Engineer: The target is a DUF2141 domain-containing protein from Sphingomonadaceae: MALVISAALLAAAAAPPPTPAPTVEVSVTGLRSAKGQILVCLTTNPKAFPDCSKDKGSVRMAVKAADAGDFAVHAPATGTYAIAVVHDENSNNKMDVAIFVPKEGFGFSRNPAITVGPPSFKSASFAVAGDMRQSIKMKYML

The starting design is an 86-residue minibinder: SSEERRREIIRFLRELIKAAEEGPEALLEKARELAERAENERVKEELEELLEVLEERRRKGKFTPEFVGLMKFAWEKILRELEKNQ

Folding the sequences together gives this model.
């Protein structure tokens, strides 16, 4: 009398594949030079925008100005974000050079109209649910 | 000294930012005042350059609330960097 043992398919419960962190592909146009760097702020915080320095949840990065035409910013989660960029052409460690006459370029996601000061978070904000692109036009005061 | 200059710059940036919030004319008046008050020669030279830029923009009809807002934004960034390095 033969004992038939059915081989149960050992289906390890496969963990669902991790949801990929969304990528925002950014193209900054209108640079007046390839000098220096682009400082990037990606944030969900309306009170911090456009400044990431006091927002622990922000994504901050620096990109060579020469690479500003196409770079990636990895959002930590889905959500509503805004991006601010600064073109720092002549940055150095001398705090006394060109301080009162700032020669930096600025840009914001969705290219909102700038009326009084930096745009609101709402006017620059966009939804990140998956990979996407943002095209940002640089503006210079001088 | 270098530290005295740094403290003067920080104070003056705060005054400029506040004046920018009040509008283009308030900013221009403050810039004139600070250029007279500046004790550090390099600070004074930069403020005189700032005045020249603001007056040129005013002559061209380009000294707008939009421009003033962008100046304020740039000065706020610089001020935060200066305060970080204390």
């Amino acid at each position: 009398m033969a004992l038939v043992i059915s081989a149960a398919l050992l289906a390890a419960a496969a963990a669902p594949p991790p949801t990929p962190a969304p990528t925002v592909e950014v193209s900054v146009t209108g640079l007046r030079s390839a000098k220096g760097q682009i400082l990037v702020c990606l944030t969900t915080n309306p009170k911090a925008f456009p400044d990431c320095s006091k927002d622990k949840g922000s994504v901050r990065m620096a990109v060579k100005a020469a690479d500003a035409g196409d770079f990636a910013v990895h959002a930590p989660a889905t959500g509503t974000y805004a991006i601010a960029v600064v073109h720092d052409e002549n940055s150095n460690n001398k705090m006394d050079v060109a301080i009162f006459v700032p020669k930096e370029g600025f840009g914001f996601s969705r290219n909102p109209a700038i009326t009084v000061g930096p745009p609101s978070f709402k006017s620059a904000s966009f939804a990140v649910a998956g990979d996407m692109r943002q095209s940002i036009k640089m503006k210079y005061m001088l | 000294s270098s530290e005295e200059r740094r403290r003067e710059i920080i104070r003056f940036l705060r005054e400029l930012i506040k004046a920018a919030e009040e509008g283009p004319e308030a900013l221009l008046e403050k810039a004139r005042e600070l250029a007279e008050r500046a004790e550090n020669e390099r600070v004074k030279e930069e403020l005189e350059e700032l005045l020249e830029v603001l007056e040129e923009r005013r002559r061209k009809g380009k000294f707008t609330p939009e421009f003033v807002g962008l100046m304020k934004f740039a000065w706020e960034k610089i001020l935060r960097e200066l305060e970080k390095n204390q």

What is the site like?

Analyst: It is mostly loops, including the target's Met95 to Glu104, Ile114 to Pro119 and Lys139 to Leu142, around strand residues such as Val86, Asp88 and Phe106. The starting design has no reliable placement there. All structures and binding outcomes here are predictions from modelled complexes, not measurements.

Engineer: Rate the first trial, binder Lys77 to Arg with Ile78 to Lys: helps, hurts or neutral?

Analyst: It is predicted to help. The binder now settles into place, with Lys78 on helix 4 forming a salt bridge to target Glu104, which isoleucine cannot do. Arg77 grazes target Val86 and Phe106. Neither mutation can be credited alone, and both enter the reference, the best design so far.

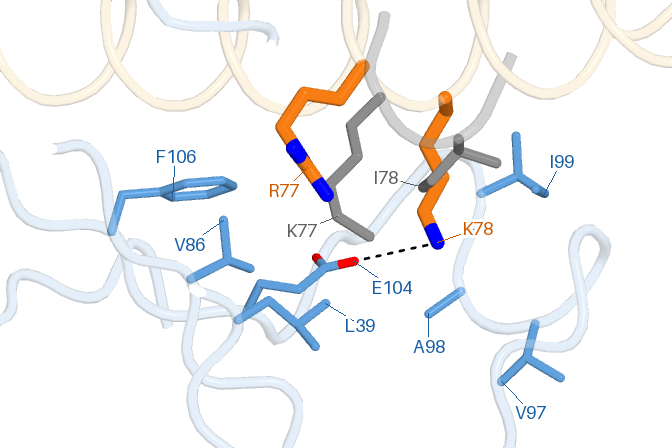
Lys77 to Arg and Ile78 to Lys near target Val86, Glu104 and Phe106, with old side chains gray, new ones orange and target residues blue. Here and below, any dashes link polar atoms that lie close in one sampled model; the text follows the consensus of the predictions, so the two can differ.

Engineer: Is the Ala74 to Met variant a stronger binder than the reference?

Analyst: No, it is predicted to be equivalent, so alanine stays. On helix 4, Ala74 rests against target Pro102 and Phe106, while methionine meets target Pro102 and Glu104. Binder Glu66 and Leu70 pick up target Thr115 and Ile114 respectively, but binder Phe73 loses target Phe106, so the changes may cancel.

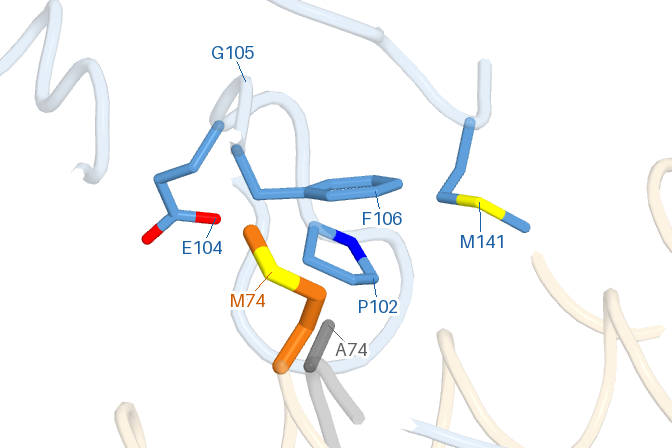
Ala74 to Met beside target Pro102, Glu104 and Phe106.

Engineer: What is Phe67 to Tyr likely to do to binding?

Analyst: Likely nothing, and the reference stands. Either ring on helix 4 lies against target Met141. Tyrosine adds a hydrogen bond to that residue's backbone, and binder Leu70 reaches target Ile114. Perhaps the new bond only replaces one to water.

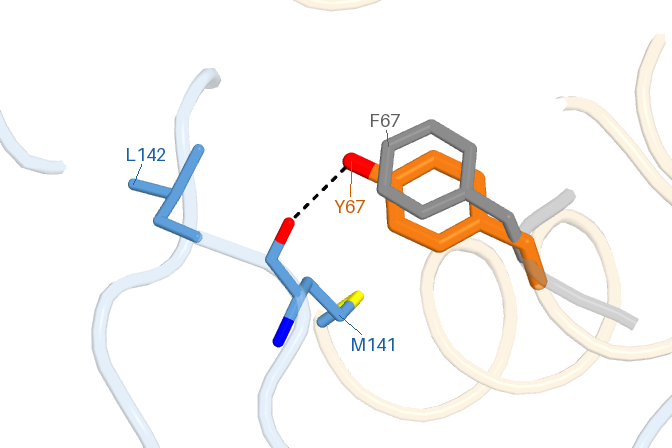
Phe67 to Tyr beside target Met141 and Leu142.

Engineer: Could Gly69 to Lys with Leu70 to Lys give a tighter hold?

Analyst: No, the predicted hold is looser, with no dependable placement. In the reference's helix 4, Gly69 just brushes target Gly117, and Leu70 nestles against target Phe106 and Met141. A charge in that hydrophobic patch is a plausible cause, though the mutations are not separated.

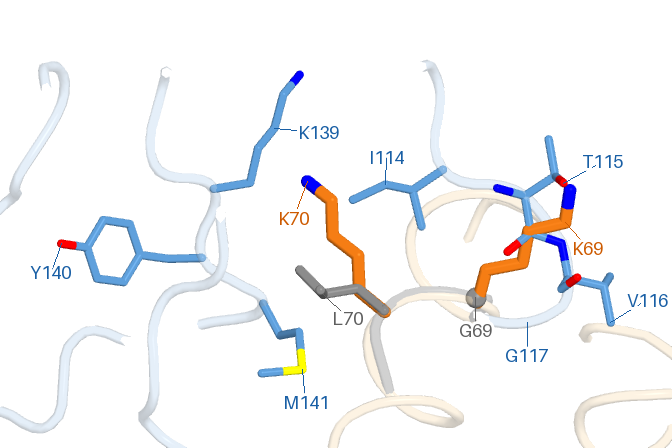
Gly69 to Lys and Leu70 to Lys, laid onto the earlier design's pose, near target Ile114, Gly117 and Met141.

Engineer: Does Arg57 to Phe with Gly69 to Leu reduce affinity?

Analyst: Yes, computed affinity falls, and the binder's position becomes uncertain. Arg57 on helix 3 hydrogen-bonds to the backbone of target Met141, which a phenylalanine side chain cannot do. Leucine also adds bulk near target Gly117, so either mutation could be responsible.

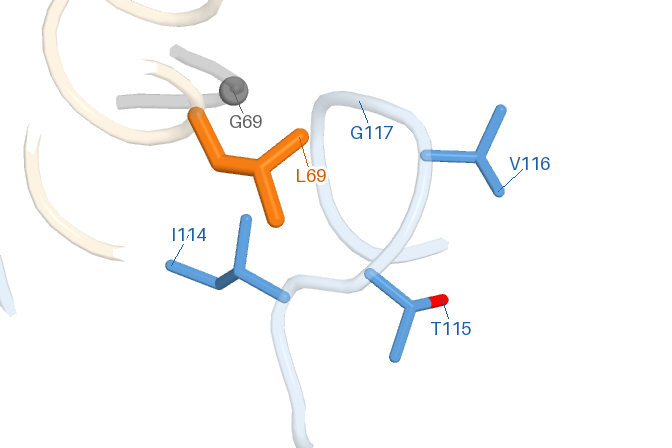
Gly69 to Leu beside target Ile114 through Gly117.

Engineer: Should I worry about Phe67 to Gly with Ala74 to Arg, or welcome it?

Analyst: Binding is predicted to worsen, and no clear arrangement emerges. Glycine removes the ring covering target Met141 and tends to loosen helices. Arginine brings a long, charged chain to where alanine meets target Pro102 and Phe106. Both may contribute.

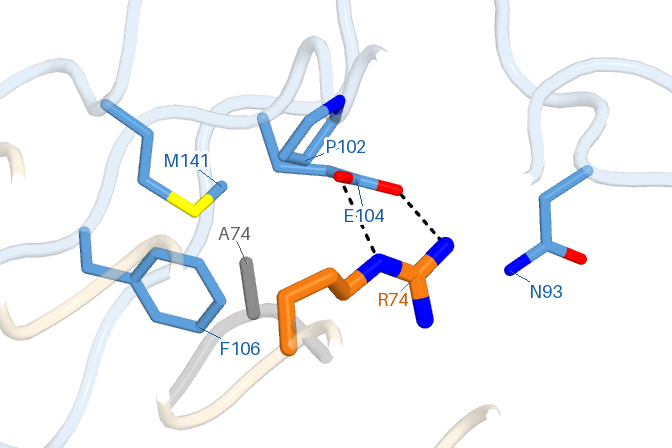
Ala74 to Arg near target Pro102, Glu104 and Phe106.

Engineer: How do you rate Leu13 to Ile with Leu50 to Asn?

Analyst: It hurts predicted binding and leaves the complex ill defined. Leu13 on helix 1 touches target Ile99 and Phe100, and Leu50 on helix 3 meets the same phenylalanine. Isoleucine stays hydrophobic, so polar asparagine beside that ring is the likelier cause, though unproven.

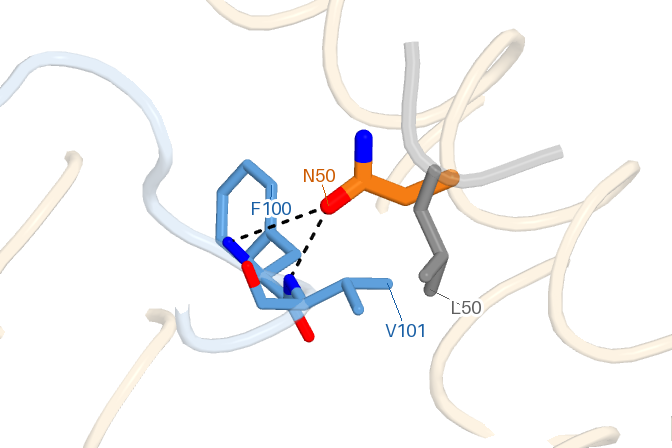
Leu50 to Asn beside target Phe100 and Val101.

Engineer: Does Leu47 to Lys with Gly69 to Tyr make a stronger binder?

Analyst: No, the modelled strength is about equal, so neither is kept. Lys47 on helix 3 retains leucine's contact with target Phe100, presumably through its hydrocarbon stem. Tyr69 spreads across target Ile114, Gly117, Pro118 and Pro119, and binder Arg42 gains a salt bridge to target Asp96. Position 69 evidently has room, but the added contacts bring no net gain.

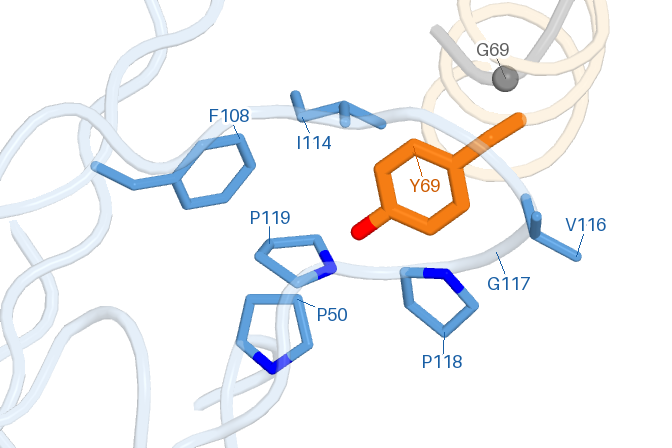
Gly69 to Tyr among target Ile114, Gly117, Pro118 and Pro119.

Engineer: What would Leu47 to Ile with Lys78 to Tyr do to binding?

Analyst: It is expected to diminish it, with no settled docking position. Tyrosine cannot keep Lys78's salt bridge to target Glu104, which may be the main cost. Isoleucine's different branching could also fit poorly against target Phe100.

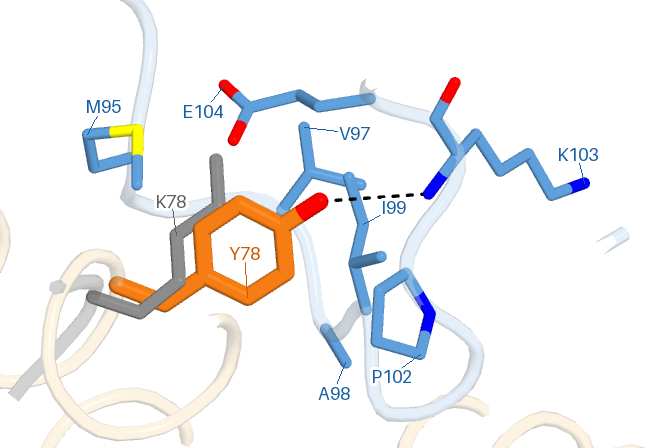
Lys78 to Tyr near target Met95, Pro102 and Glu104.

Engineer: Could Arg5 to Phe with Leu13 to Val tighten the hold?

Analyst: No, the predicted hold stays similar, and the reference is unchanged. On helix 1, Phe5 reaches target Ile99 where arginine has no steady partner, while the shorter Val13 loses that isoleucine and keeps target Phe100. Binder Arg42 hydrogen-bonds to target Asp96's backbone and binder Val53 meets target Val101, but binder Ile9 and Trp75 leave target Phe100. It looks like an even trade.

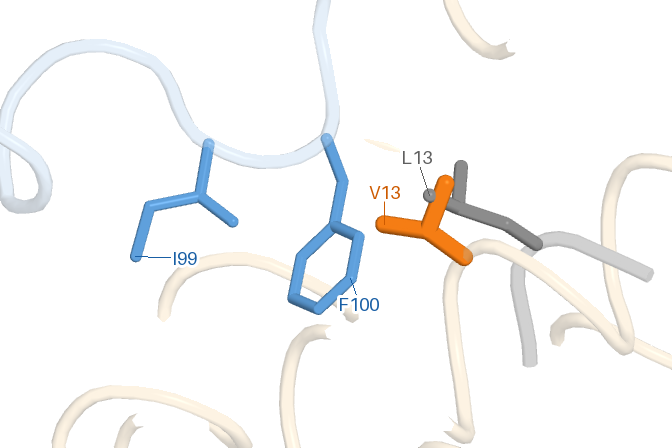
Leu13 to Val beside target Ile99 and Phe100.

Engineer: Does Leu47 to Trp with Glu66 to Ile lower affinity or raise it?

Analyst: Predicted affinity drops, and the binder no longer docks convincingly. Glu66 on helix 4 lies against target Ile114 and pairs with target Lys139, a salt bridge isoleucine cannot make. Tryptophan may also crowd target Phe100 where leucine fits.

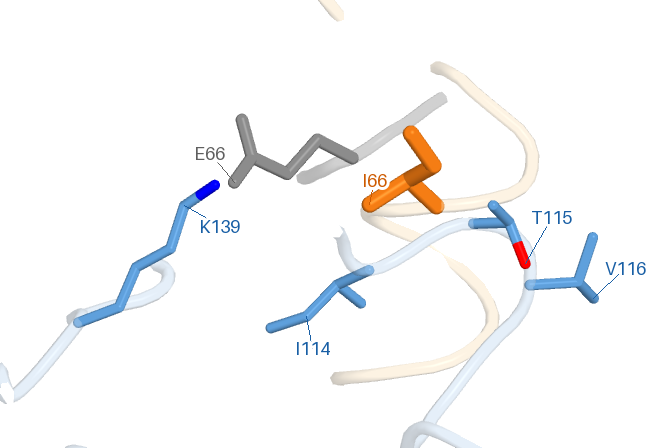
Glu66 to Ile near target Ile114 and Lys139.

Engineer: Is Arg77 to Ser cause for concern or for hope?

Analyst: Concern, as binding is predicted to worsen and the placement turns unreliable. This lone mutation shows that Arg77 matters, although its faint contacts with target Val86 and Phe106 do not explain why.

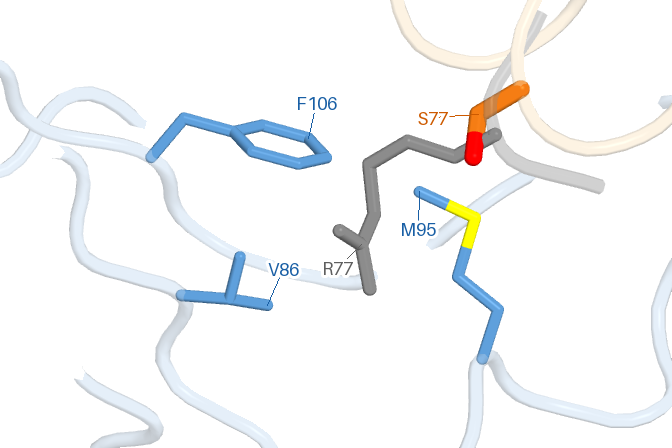
Arg77 to Ser near target Val86, Met95 and Phe106.

Engineer: Rate Pro65 to Asp with Phe73 to Met: helps, hurts or neutral?

Analyst: It helps greatly in the prediction, and both join the reference. Pro65 only skims target Thr115 and Val116, whereas Asp65 sits against that valine. Phe73 contacts target Pro50, Phe106 and Pro118, while Met73 fits among target Phe106, Phe108 and Ile114. Along helix 4, Val68 gains target Val116, binder Leu70 gains target Ile114, and binder Lys72 hydrogen-bonds to target Val116's backbone. Flexible methionine may suit the hollow better, or replacing proline may let the helix settle closer, but the trial cannot separate them.

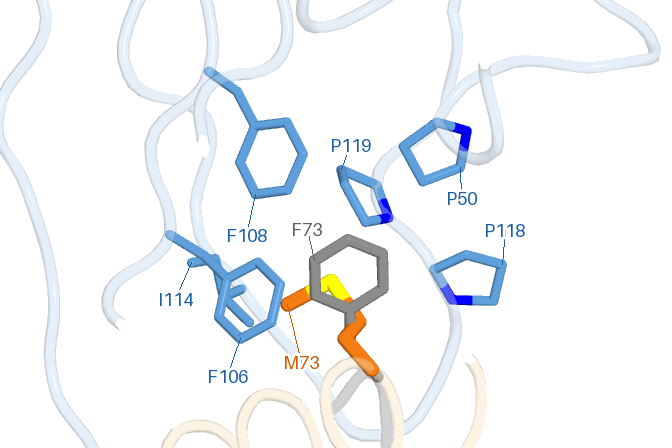
Phe73 to Met among target Pro50, Phe106, Phe108, Ile114 and Pro118.

Engineer: Is the Lys72 to His variant stronger than this reference?

Analyst: Yes, it is predicted to be stronger and becomes the reference. Histidine keeps the hydrogen bond to target Val116's backbone. Binder Glu46, Asp65 and Met73 gain target Ile99, Thr115 and Pro118 respectively, while binder Leu70 loses target Ile114. The benefit may come from a broader adjustment in fit.

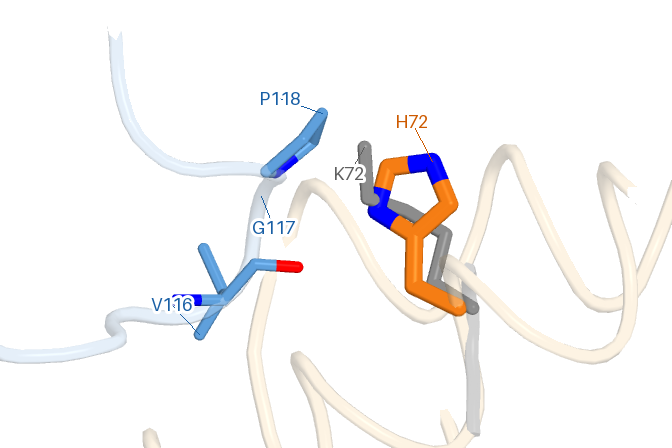
Lys72 to His beside target Val116, Gly117 and Pro118.

Engineer: What is Leu16 to Tyr with Glu81 to Lys likely to do?

Analyst: It is predicted to diminish binding. Position 16 on helix 1 touches target Phe100 either way, and position 81 on helix 4 has no steady partner with either charge. Binder Leu82 loses target Met95, but which mutation is responsible is unclear.

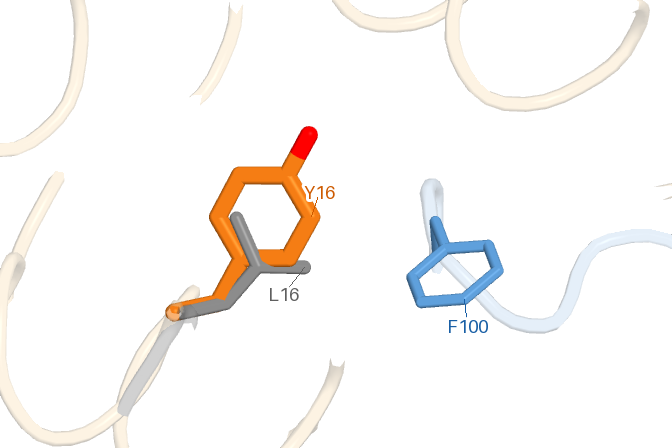
Leu16 to Tyr beside target Phe100.

Engineer: Could Leu16 to Tyr alone give a tighter hold?

Analyst: No, the modelled hold is looser, so tyrosine costs something even without Lys81. Contact with target Phe100 persists and does not explain the loss. Perhaps the larger, hydroxyl-bearing ring fits that hydrophobic cluster less well.

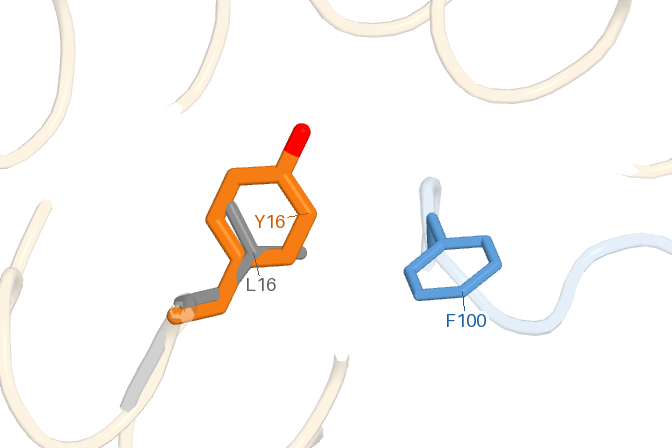
Leu16 to Tyr as a single mutation, beside target Phe100.

Engineer: Which design is best overall?

Analyst: The one carrying Pro65 to Asp, Lys72 to His, Phe73 to Met, Lys77 to Arg and Ile78 to Lys, with a confidently modelled interface and far better predicted binding than the start: SSEERRREIIRFLRELIKAAEEGPEALLEKARELAERAENERVKEELEELLEVLEERRRKGKFTDEFVGLMHMAWERKLRELEKNQ

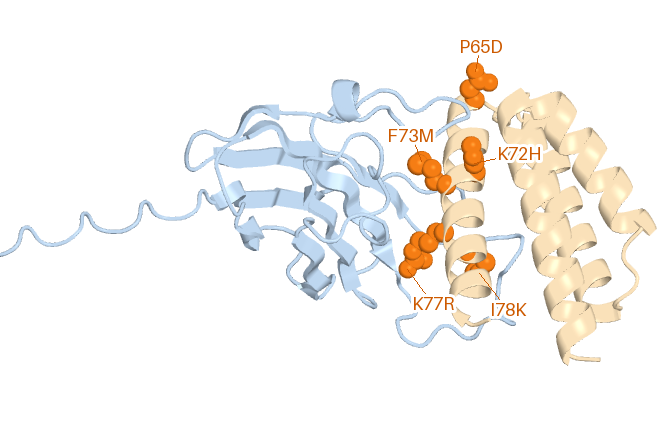
The final complex, with the target pale blue, the binder pale orange and side chains that differ from the start as orange spheres.

Engineer: So what does this target want from a binder?

Analyst: The predictions favor a hydrophobic cradle for target Phe100, built from binder Ile9, Phe12, Leu13, Leu16, Val43, Leu47, Leu50 and Trp75. Along helix 4, they favor nonpolar side chains at 67, 70, 71, 73 and 74 over target Pro102, Phe106, Phe108 and Met141, with flexible methionine at 73.

Polar groups secure the edges. Binder Glu46, Arg57, His72 and Trp75 hydrogen-bond to the target's backbone. Salt bridges join binder Arg5 and Arg42 to target Asp96, binder Glu66 to target Lys139, and binder Arg80 to target Asp51. In the final model, binder Arg77 pairs with target Asp88 and Glu104, taking over the latter from binder Lys78.

The predictions argue most directly against serine at 77 and tyrosine at 16. On paired evidence only, they also discourage charge at 70 or 74, asparagine at 50, glycine at 67, and removing the charges at 57, 66 or 78. Extra contacts alone do not reliably improve predicted binding.